# Nanobody variants against a ferritin-like diiron domain protein

The target was a ferritin-like diiron domain-containing protein from the Parcubacteria group, and the sequence used may represent one domain of it.

Target sequence: MLQDSNHDLVHALSEKNDALWRYRNHYRKSSAGCEQCMNLWQALEADDEKHVRMLSEEIKRHMDEGKFT

Starting nanobody: EVQLVESGGGLVQPGRSLTLSCAASGFILDRYMFGWYRQAPGKQRELVAAILGDITLYADSVKGRFTISRDNAKNSIYLQMNSLRPEDTALYYCAATDADLRRGPMYWGQGTQVTVSS

Folding the sequences together gives this model.
Amino acid sequence: MLQDSNHDLVHALSEKNDALWRYRNHYRKSSAGCEQCMNLWQALEADDEKHVRMLSEEIKRHMDEGKFT
Amino acid sequence: EVQLVESGGGLVQPGRSLTLSCAASGFILDRYMFGWYRQAPGKQRELVAAILGDITLYADSVKGRFTISRDNAKNSIYLQMNSLRPEDTALYYCAATDADLRRGPMYWGQGTQVTVSS
């Protein structure tokens, strides 16, 4: 069993990555003709890209410290 | 029923390359984080490379030398190991955890031995 804190990082990373896929491939396309909608999805995409980097960096820190167990 | 089976280990000289394979029977690859752990004698098992979707992660000790990849058509995970060093000698395990669940089991293969020696 992966420790709960490490599995939480994996699960959170997966959720953010899935959301990014939806922004890029569905939500912006569905909002064609609504500039405010498109701006919202673009802003949320940028935020979640930052969150993916943060979660990935924390997982890597656990890996380098031998704590991803 | 799911199963992980590693192959490709062996004895190689320093500086050479090996490719490890992990057959991931019964897994939906995009749902799981897959990783290669290694355990050297007298040391704790450590995660050295992981893949989740398009995201890859590497421990500093292997970054630039090892590459994890997946092939959905073959339902397989790979570890390309270049510029091998004696300190890479270990039993290498393919492992998986379900990234869609908040909690879940860790699945393990039986391991494949990599020995780097003159």
């Amino acid at each position: 069993m992966l420790q709960d804190s490490n599995h939480d990082l994996v699960h959170a990373l997966s959720e953010k990555n899935d959301a990014l896929w939806r922004y890029r491939n569905h939500y912006r396309k569905s909002s064609a003709g609504c500039e405010q909608c498109m701006n919202l999805w673009q802003a949320l995409e940028a935020d979640d890209e930052k969150h993916v980097r943060m979660l990935s960096e924390e997982i890597k820190r656990h890996m380098d410290e031998g704590k991803f167990t | 029923e799911v199963q992980l089976v590693e192959s490709g280990g062996g004895l190689v000289q320093p500086g050479r390359s090996l490719t490890l394979s992990c057959a991931a029977s019964g897994f939906i690859l995009d749902r799981y984080m897959f990783g290669w752990y290694r355990q050297a004698p007298g040391k704790q098992r450590e995660l050295v490379a992981a893949i989740l979707g398009d995201i890859t992660l590497y421990a500093d000790s292997v970054k630039g030398r090892f590459t994890i990849s997946r092939d959905n058509a073959k339902n397989s995970i790979y570890l390309q190991m270049n510029s091998l060093r004696p300190e890479d000698t270990a039993l290498y395990y393919c492992a998986a955890t379900d990234a869609d669940l908040r909690r879940g089991p860790m699945y393990w293969g039986q391991g494949t031995q990599v020995t780097v020696s003159s």

The site was mostly helical, spanning target residues Asp4 to Asp18 and Val52 to Asp64, with Met1, Leu2 and Phe68 contributed by loops. Numbering runs sequentially along each chain and follows no antibody scheme. All structures and binding outcomes here were predicted by computer, and none was measured.

## CDR3 and CDR2 along the target's N-terminal region

Round 1 introduced G104F in CDR3, and the variant was expected to be a weaker binder than the start. Gly104 had only grazed target Met1 and His7, and phenylalanine merely brushed Met1. Hydrogen bonds were lost between binder Tyr37 and the target Phe68 backbone, and between binder Arg102 and target His7. The ring may have disturbed the loop while offering little in return.

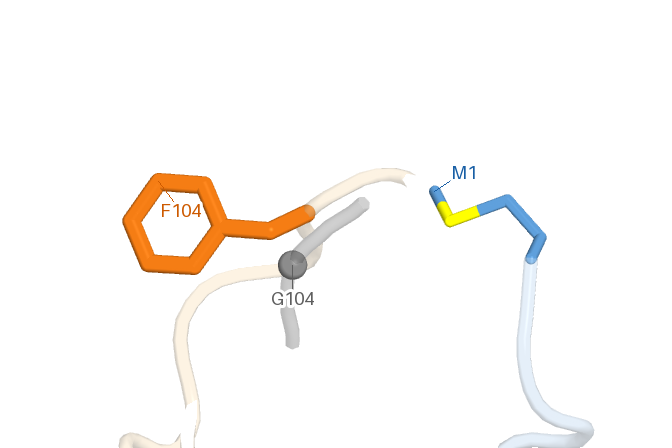
G104F beside target Met1, with the old side chain in gray, the new one in orange and the target in blue. Dashes in these pictures mark polar contacts in a single prediction; a bond that most other predictions lack is treated as absent in the text.

Round 2 paired L52V in CDR2 with R102L in CDR3, and predicted binding stayed about the same. Leu52 had rested against target Leu13 and Ser14, whereas valine reached only Leu13. Leu102 kept a backbone hydrogen bond to target His7 but gave up arginine's salt bridge to Asp8. New hydrogen bonds, from binder Asp100 to target Ser14 and binder Leu101 to target His11, may have compensated. Neither mutation was kept.

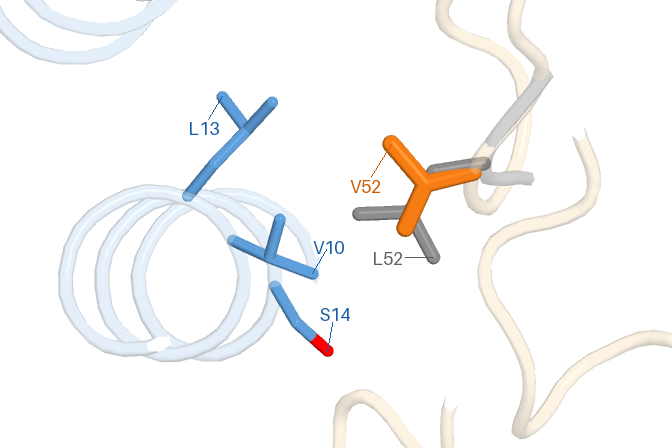
L52V with target Val10, Leu13 and Ser14.

In round 3, I55S in CDR2 gave what was expected to be a weaker binder. Isoleucine had lain against target Leu13 and Asn17, while serine hydrogen-bonded to Asn17 and lost Leu13. Elsewhere, binder Asp100 gained a hydrogen bond to target Ser14, and Tyr37 lost its bond to target Phe68. A small polar group was probably a poor trade for hydrophobic contact here.

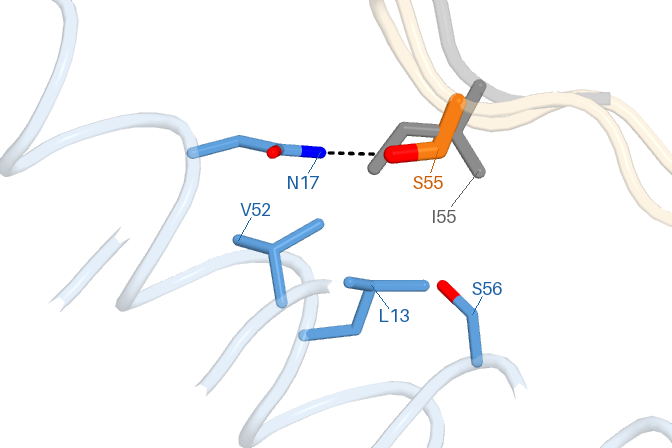
I55S among target Leu13, Asn17, Val52 and Ser56.

Round 4 tried G104Y, which was expected to make the binder weaker, leaving the start as the best design so far. Where glycine had skimmed target Met1 and His7, tyrosine skimmed only Met1. The same Tyr37 and Arg102 hydrogen bonds disappeared from the binder as in round 1, suggesting a shared difficulty with bulk.

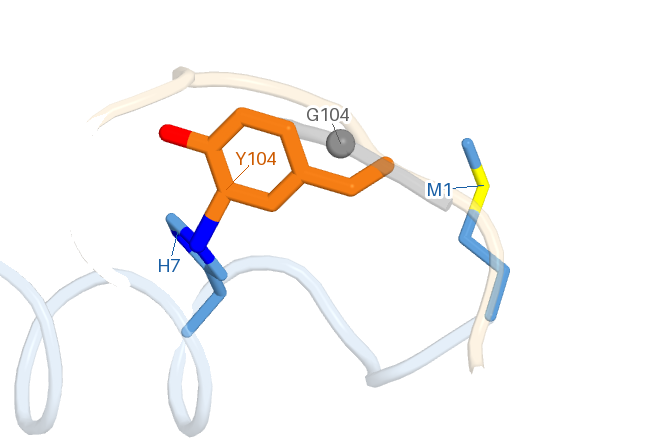
G104Y near target Met1 and His7.

## The patch around target Val10 and Phe68

Round 5 combined M33F in CDR1 with T97V in CDR3, and the result was expected to be a stronger binder. Phe33 sat against target Val10 and Phe68, as methionine had. Val97 retained threonine's contact with target Leu2 and His7 but could not hydrogen-bond to His7, and binder Arg102 also lost its backbone bond to that residue. A rigid ring and a methyl in place of a hydroxyl may have suited this largely nonpolar surface, although neither mutation could be credited separately. Both were carried forward.

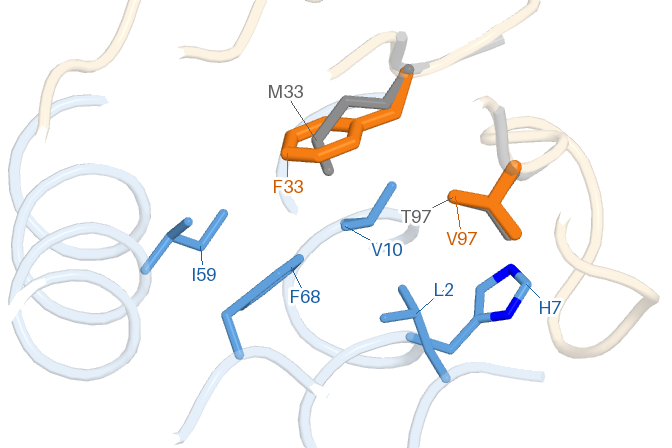
T97V and M33F with target Leu2, His7, Val10, Ile59 and Phe68.

F33I and G104E came together in round 6, yielding a binder expected to be weaker than the best design so far. Ile33 kept contact with target Val10 but lost Phe68, and Glu104 only brushed Met1, without glycine's faint touch on His7. Binder Tyr37, Leu57 and Val97 lost their respective contacts with target Phe68, Met63 and His7, while binder Asp100 and Arg102 gained contacts with target His11 and His7. This round alone could not show which mutation was responsible, and both were dropped.

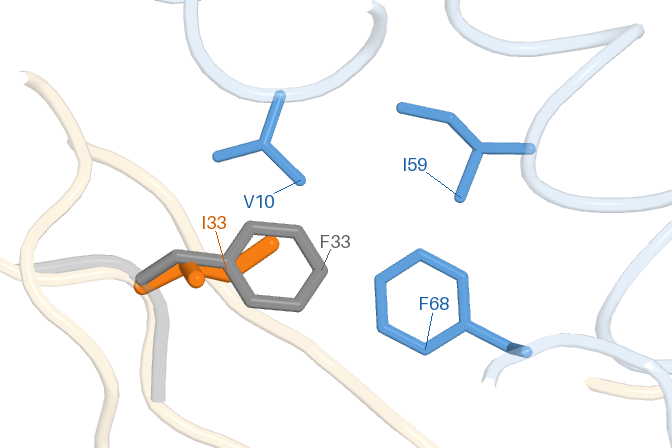
F33I facing target Val10, Ile59 and Phe68.

## The surface near target Asp18

Round 7 reversed a charge in CDR3 with D100K, and a stronger binder was expected. Aspartate had placed its negative charge close to target Asp18. Lysine formed a salt bridge with that residue and a hydrogen bond to target Ser14. Replacing repulsion with attraction was the likely reason for the gain, and Lys100 joined the best design so far.

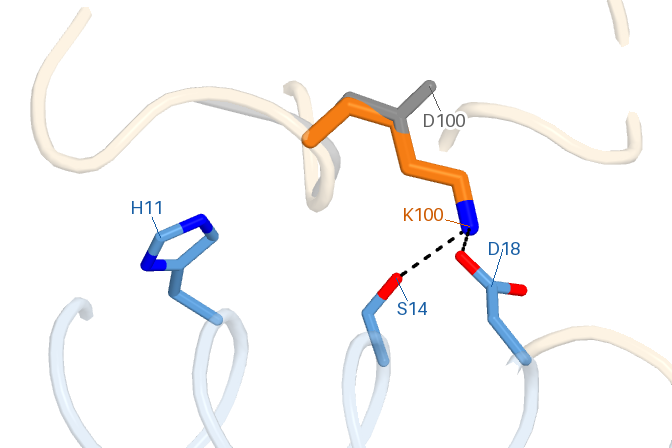
D100K with target His11, Ser14 and Asp18.

With G53E in CDR2, round 8 left expected binding essentially unchanged. Glycine had scarcely reached target Asn17. Glutamate hydrogen-bonded to it but also brought a negative charge near target Asp18, so the two effects may have cancelled. Gly53 stayed.

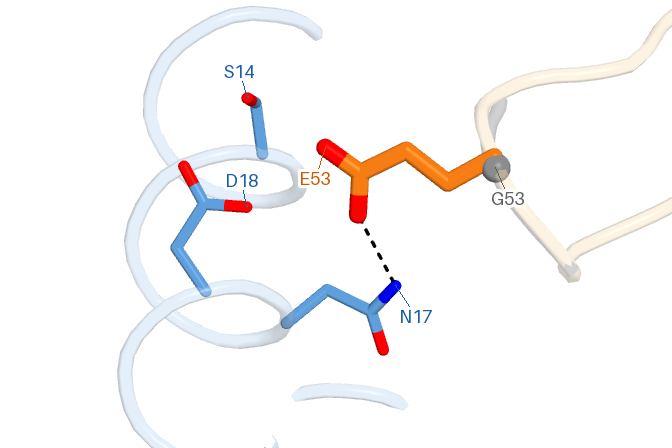
G53E beside target Ser14, Asn17 and Asp18.

## CDR1 and CDR3 on either side of target Val10

Round 9 tested F33I alone, and the variant was expected to bind about as well as the best design so far. Isoleucine again held target Val10 and lost Phe68. Meanwhile, binder Lys100 gained contact with target His11, and binder Arg102 formed a salt bridge with target Asp4. Phe33 was retained, but its ring appeared dispensable. This pointed to G104E as the likelier problem in round 6, though that design had lacked Lys100.

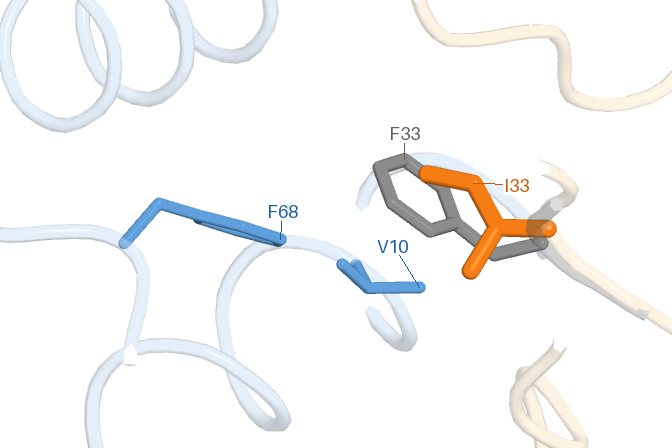
F33I with target Val10 and Phe68.

R102H, in round 10, made no appreciable difference to predicted binding and was not adopted. In this comparison, both arginine and histidine lay at the fringe of target His7, Asp8 and His11. Together with round 2, this suggested that little depended on the side chain at binder position 102.

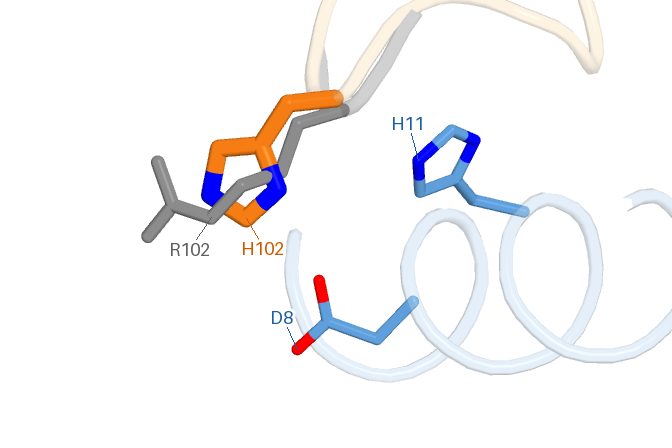
R102H near target Asp8 and His11.

## CDR2 across the target helices

Round 11 made the CDR2 mutation L57I, which was expected to give a stronger binder. Leucine had contacted target Ser56, Ile59 and Met63, and isoleucine kept these while adding Lys60. Farther away, binder Lys100 settled against target His11, and binder Arg102 formed a salt bridge with target Asp4. Those distant contacts had also appeared in round 9 without benefit, so a better local fit of the β-branched side chain seemed the more plausible cause. Ile57 was carried forward.

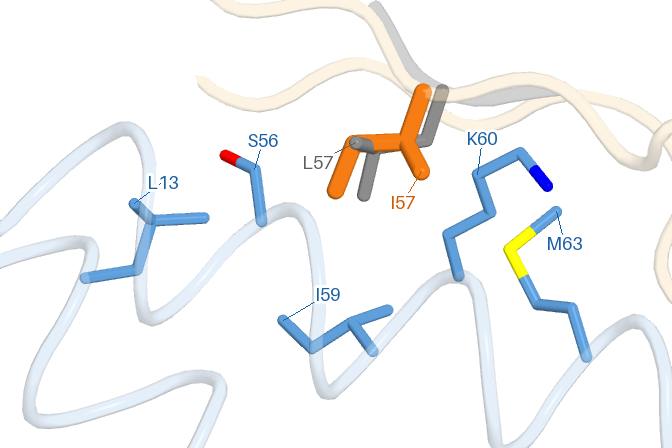
L57I among target Leu13, Ser56, Ile59, Lys60 and Met63.

After L52W in round 12, the nanobody was expected to be a far weaker binder. Tryptophan touched target Leu13 and Ser14, just as leucine had, but contacts shifted around it. Binder Ile55 lost target Asn17, and binder Lys100 lost its contact with target His11 and a salt bridge to Glu15. Binder Phe33, Tyr37 and Arg102 gained contacts with target Ile59, Phe68 and His11, respectively. The large indole may have forced the interface into a poorer arrangement, although the contacts alone did not explain the size of the drop. Leu52 remained.

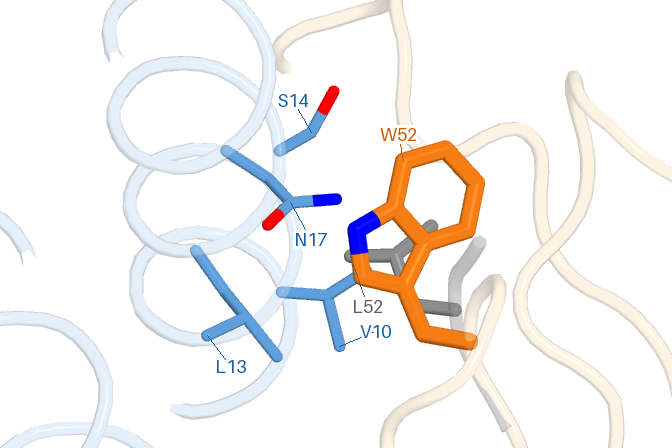
L52W with target Val10, Leu13, Ser14 and Asn17.

## The interface rim and the CDR3 backbone

Round 13 brought G104S, with predicted binding about level with the best design so far. Serine, like glycine, made only glancing contact with target Met1. Glycine was kept, but the tolerance for serine suggested that this position needed a small residue and not necessarily glycine.

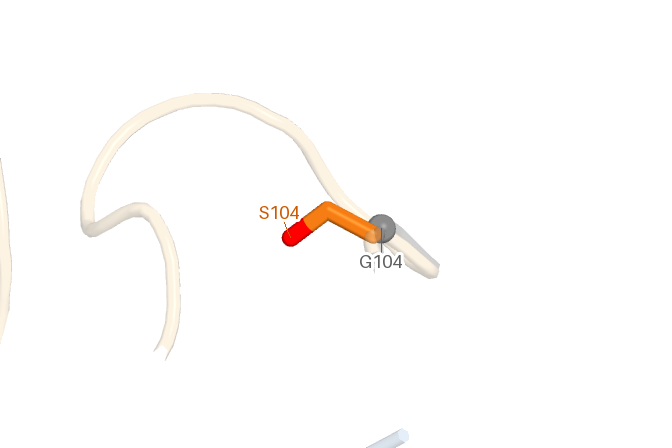
G104S, with no target residue close enough to be drawn.

In round 14, the CDR2 mutation Y58H was expected to give neither a stronger nor a weaker binder. Both rings only just reached target Lys60 and Met63, which probably left little to gain or lose. Tyr58 was retained.

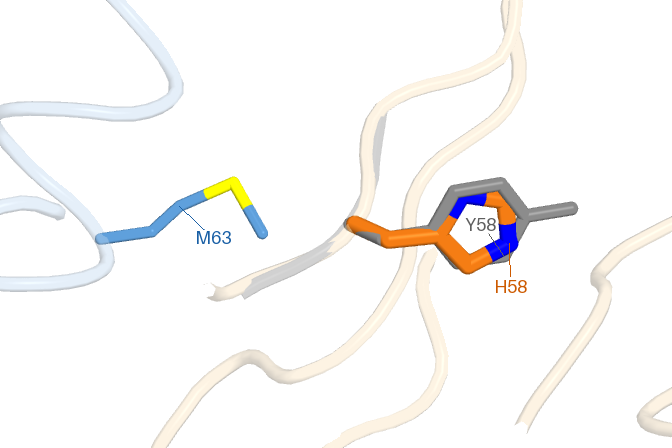
Y58H beside target Met63.

Expected binding also held steady with L101V in round 15, and the mutation was set aside. Leucine and valine both made a backbone hydrogen bond to target His7, an interaction that apparently depended little on which side chain was present.

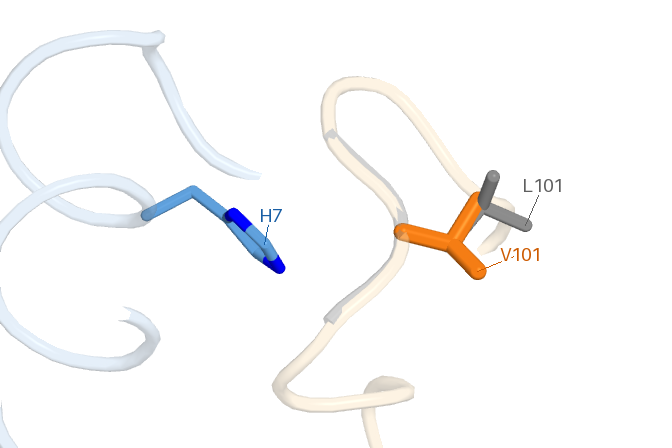
L101V next to target His7.

## The patch around target Leu13 and Val52

Round 16 introduced I55Y, and this variant was expected to be a weaker binder. Isoleucine had nestled against target Leu13, Asn17 and Val52, while tyrosine kept Asn17 and Val52 but lost Leu13. Serine had lost the same contact in round 3. Since both a smaller and a larger residue fared worse, isoleucine's fit against Leu13 probably mattered.

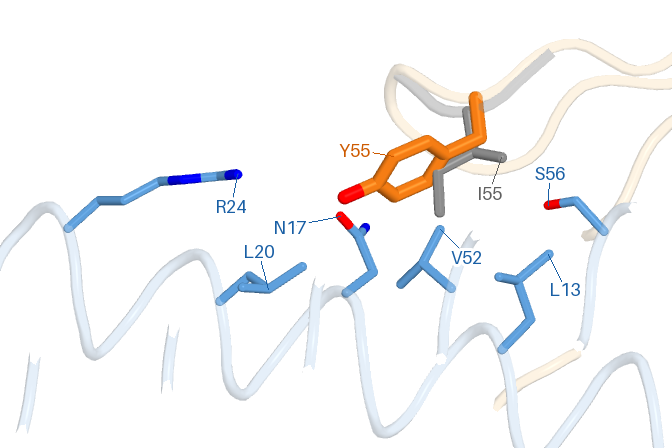
I55Y among target Leu13, Asn17, Leu20, Arg24, Val52 and Ser56.

## The whole interface

The best design overall carried M33F, L57I, T97V and D100K. It was expected to be a far stronger binder than the start, and its interface was predicted with confidence.

Final nanobody: EVQLVESGGGLVQPGRSLTLSCAASGFILDRYFFGWYRQAPGKQRELVAAILGDITIYADSVKGRFTISRDNAKNSIYLQMNSLRPEDTALYYCAAVDAKLRRGPMYWGQGTQVTVSS

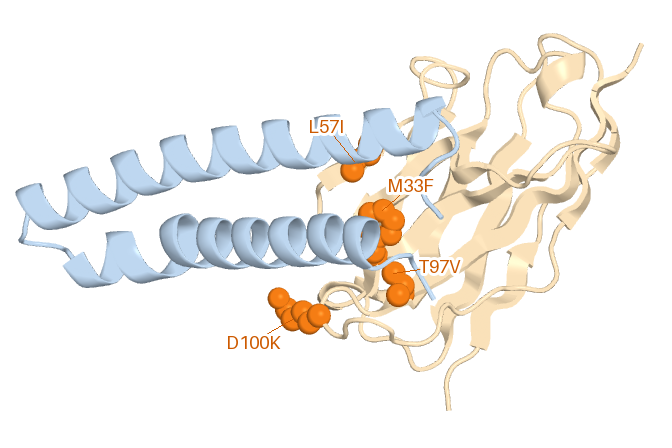
The final complex, with the target in pale blue, the binder in pale orange and the side chains that differ from the start as orange spheres.

The predictions favored closely fitting hydrophobic side chains across the target helices. Binder Leu52 and Ile55 covered target Leu13, and binder Ile57 lay along target Ser56, Ile59, Lys60 and Met63. Binder Phe33 and Val97, favored as a pair, covered target Val10, Phe68 and Leu2, although isoleucine served about as well at position 33. At binder position 100, the predictions preferred a positive side chain facing target Glu15 and Asp18.

Other modelled contacts were never tested by mutation. Framework Leu47 met target Met63 and Phe68, binder Asp60 and Arg103 formed salt bridges with target Lys60 and Asp4, and binder Asp98 made a backbone hydrogen bond to target His7. Binder positions 53, 58, 101 and 102 tolerated the substitutions tried.

The predictions disfavored tryptophan at binder position 52, serine or tyrosine at 55, a negative charge at 100, and aromatic rings or, probably, glutamate at 104. They favored a binder with medium-sized aliphatic residues at 52, 55 and 57, nonpolar residues at 33 and 97, lysine at 100 and a small residue at 104.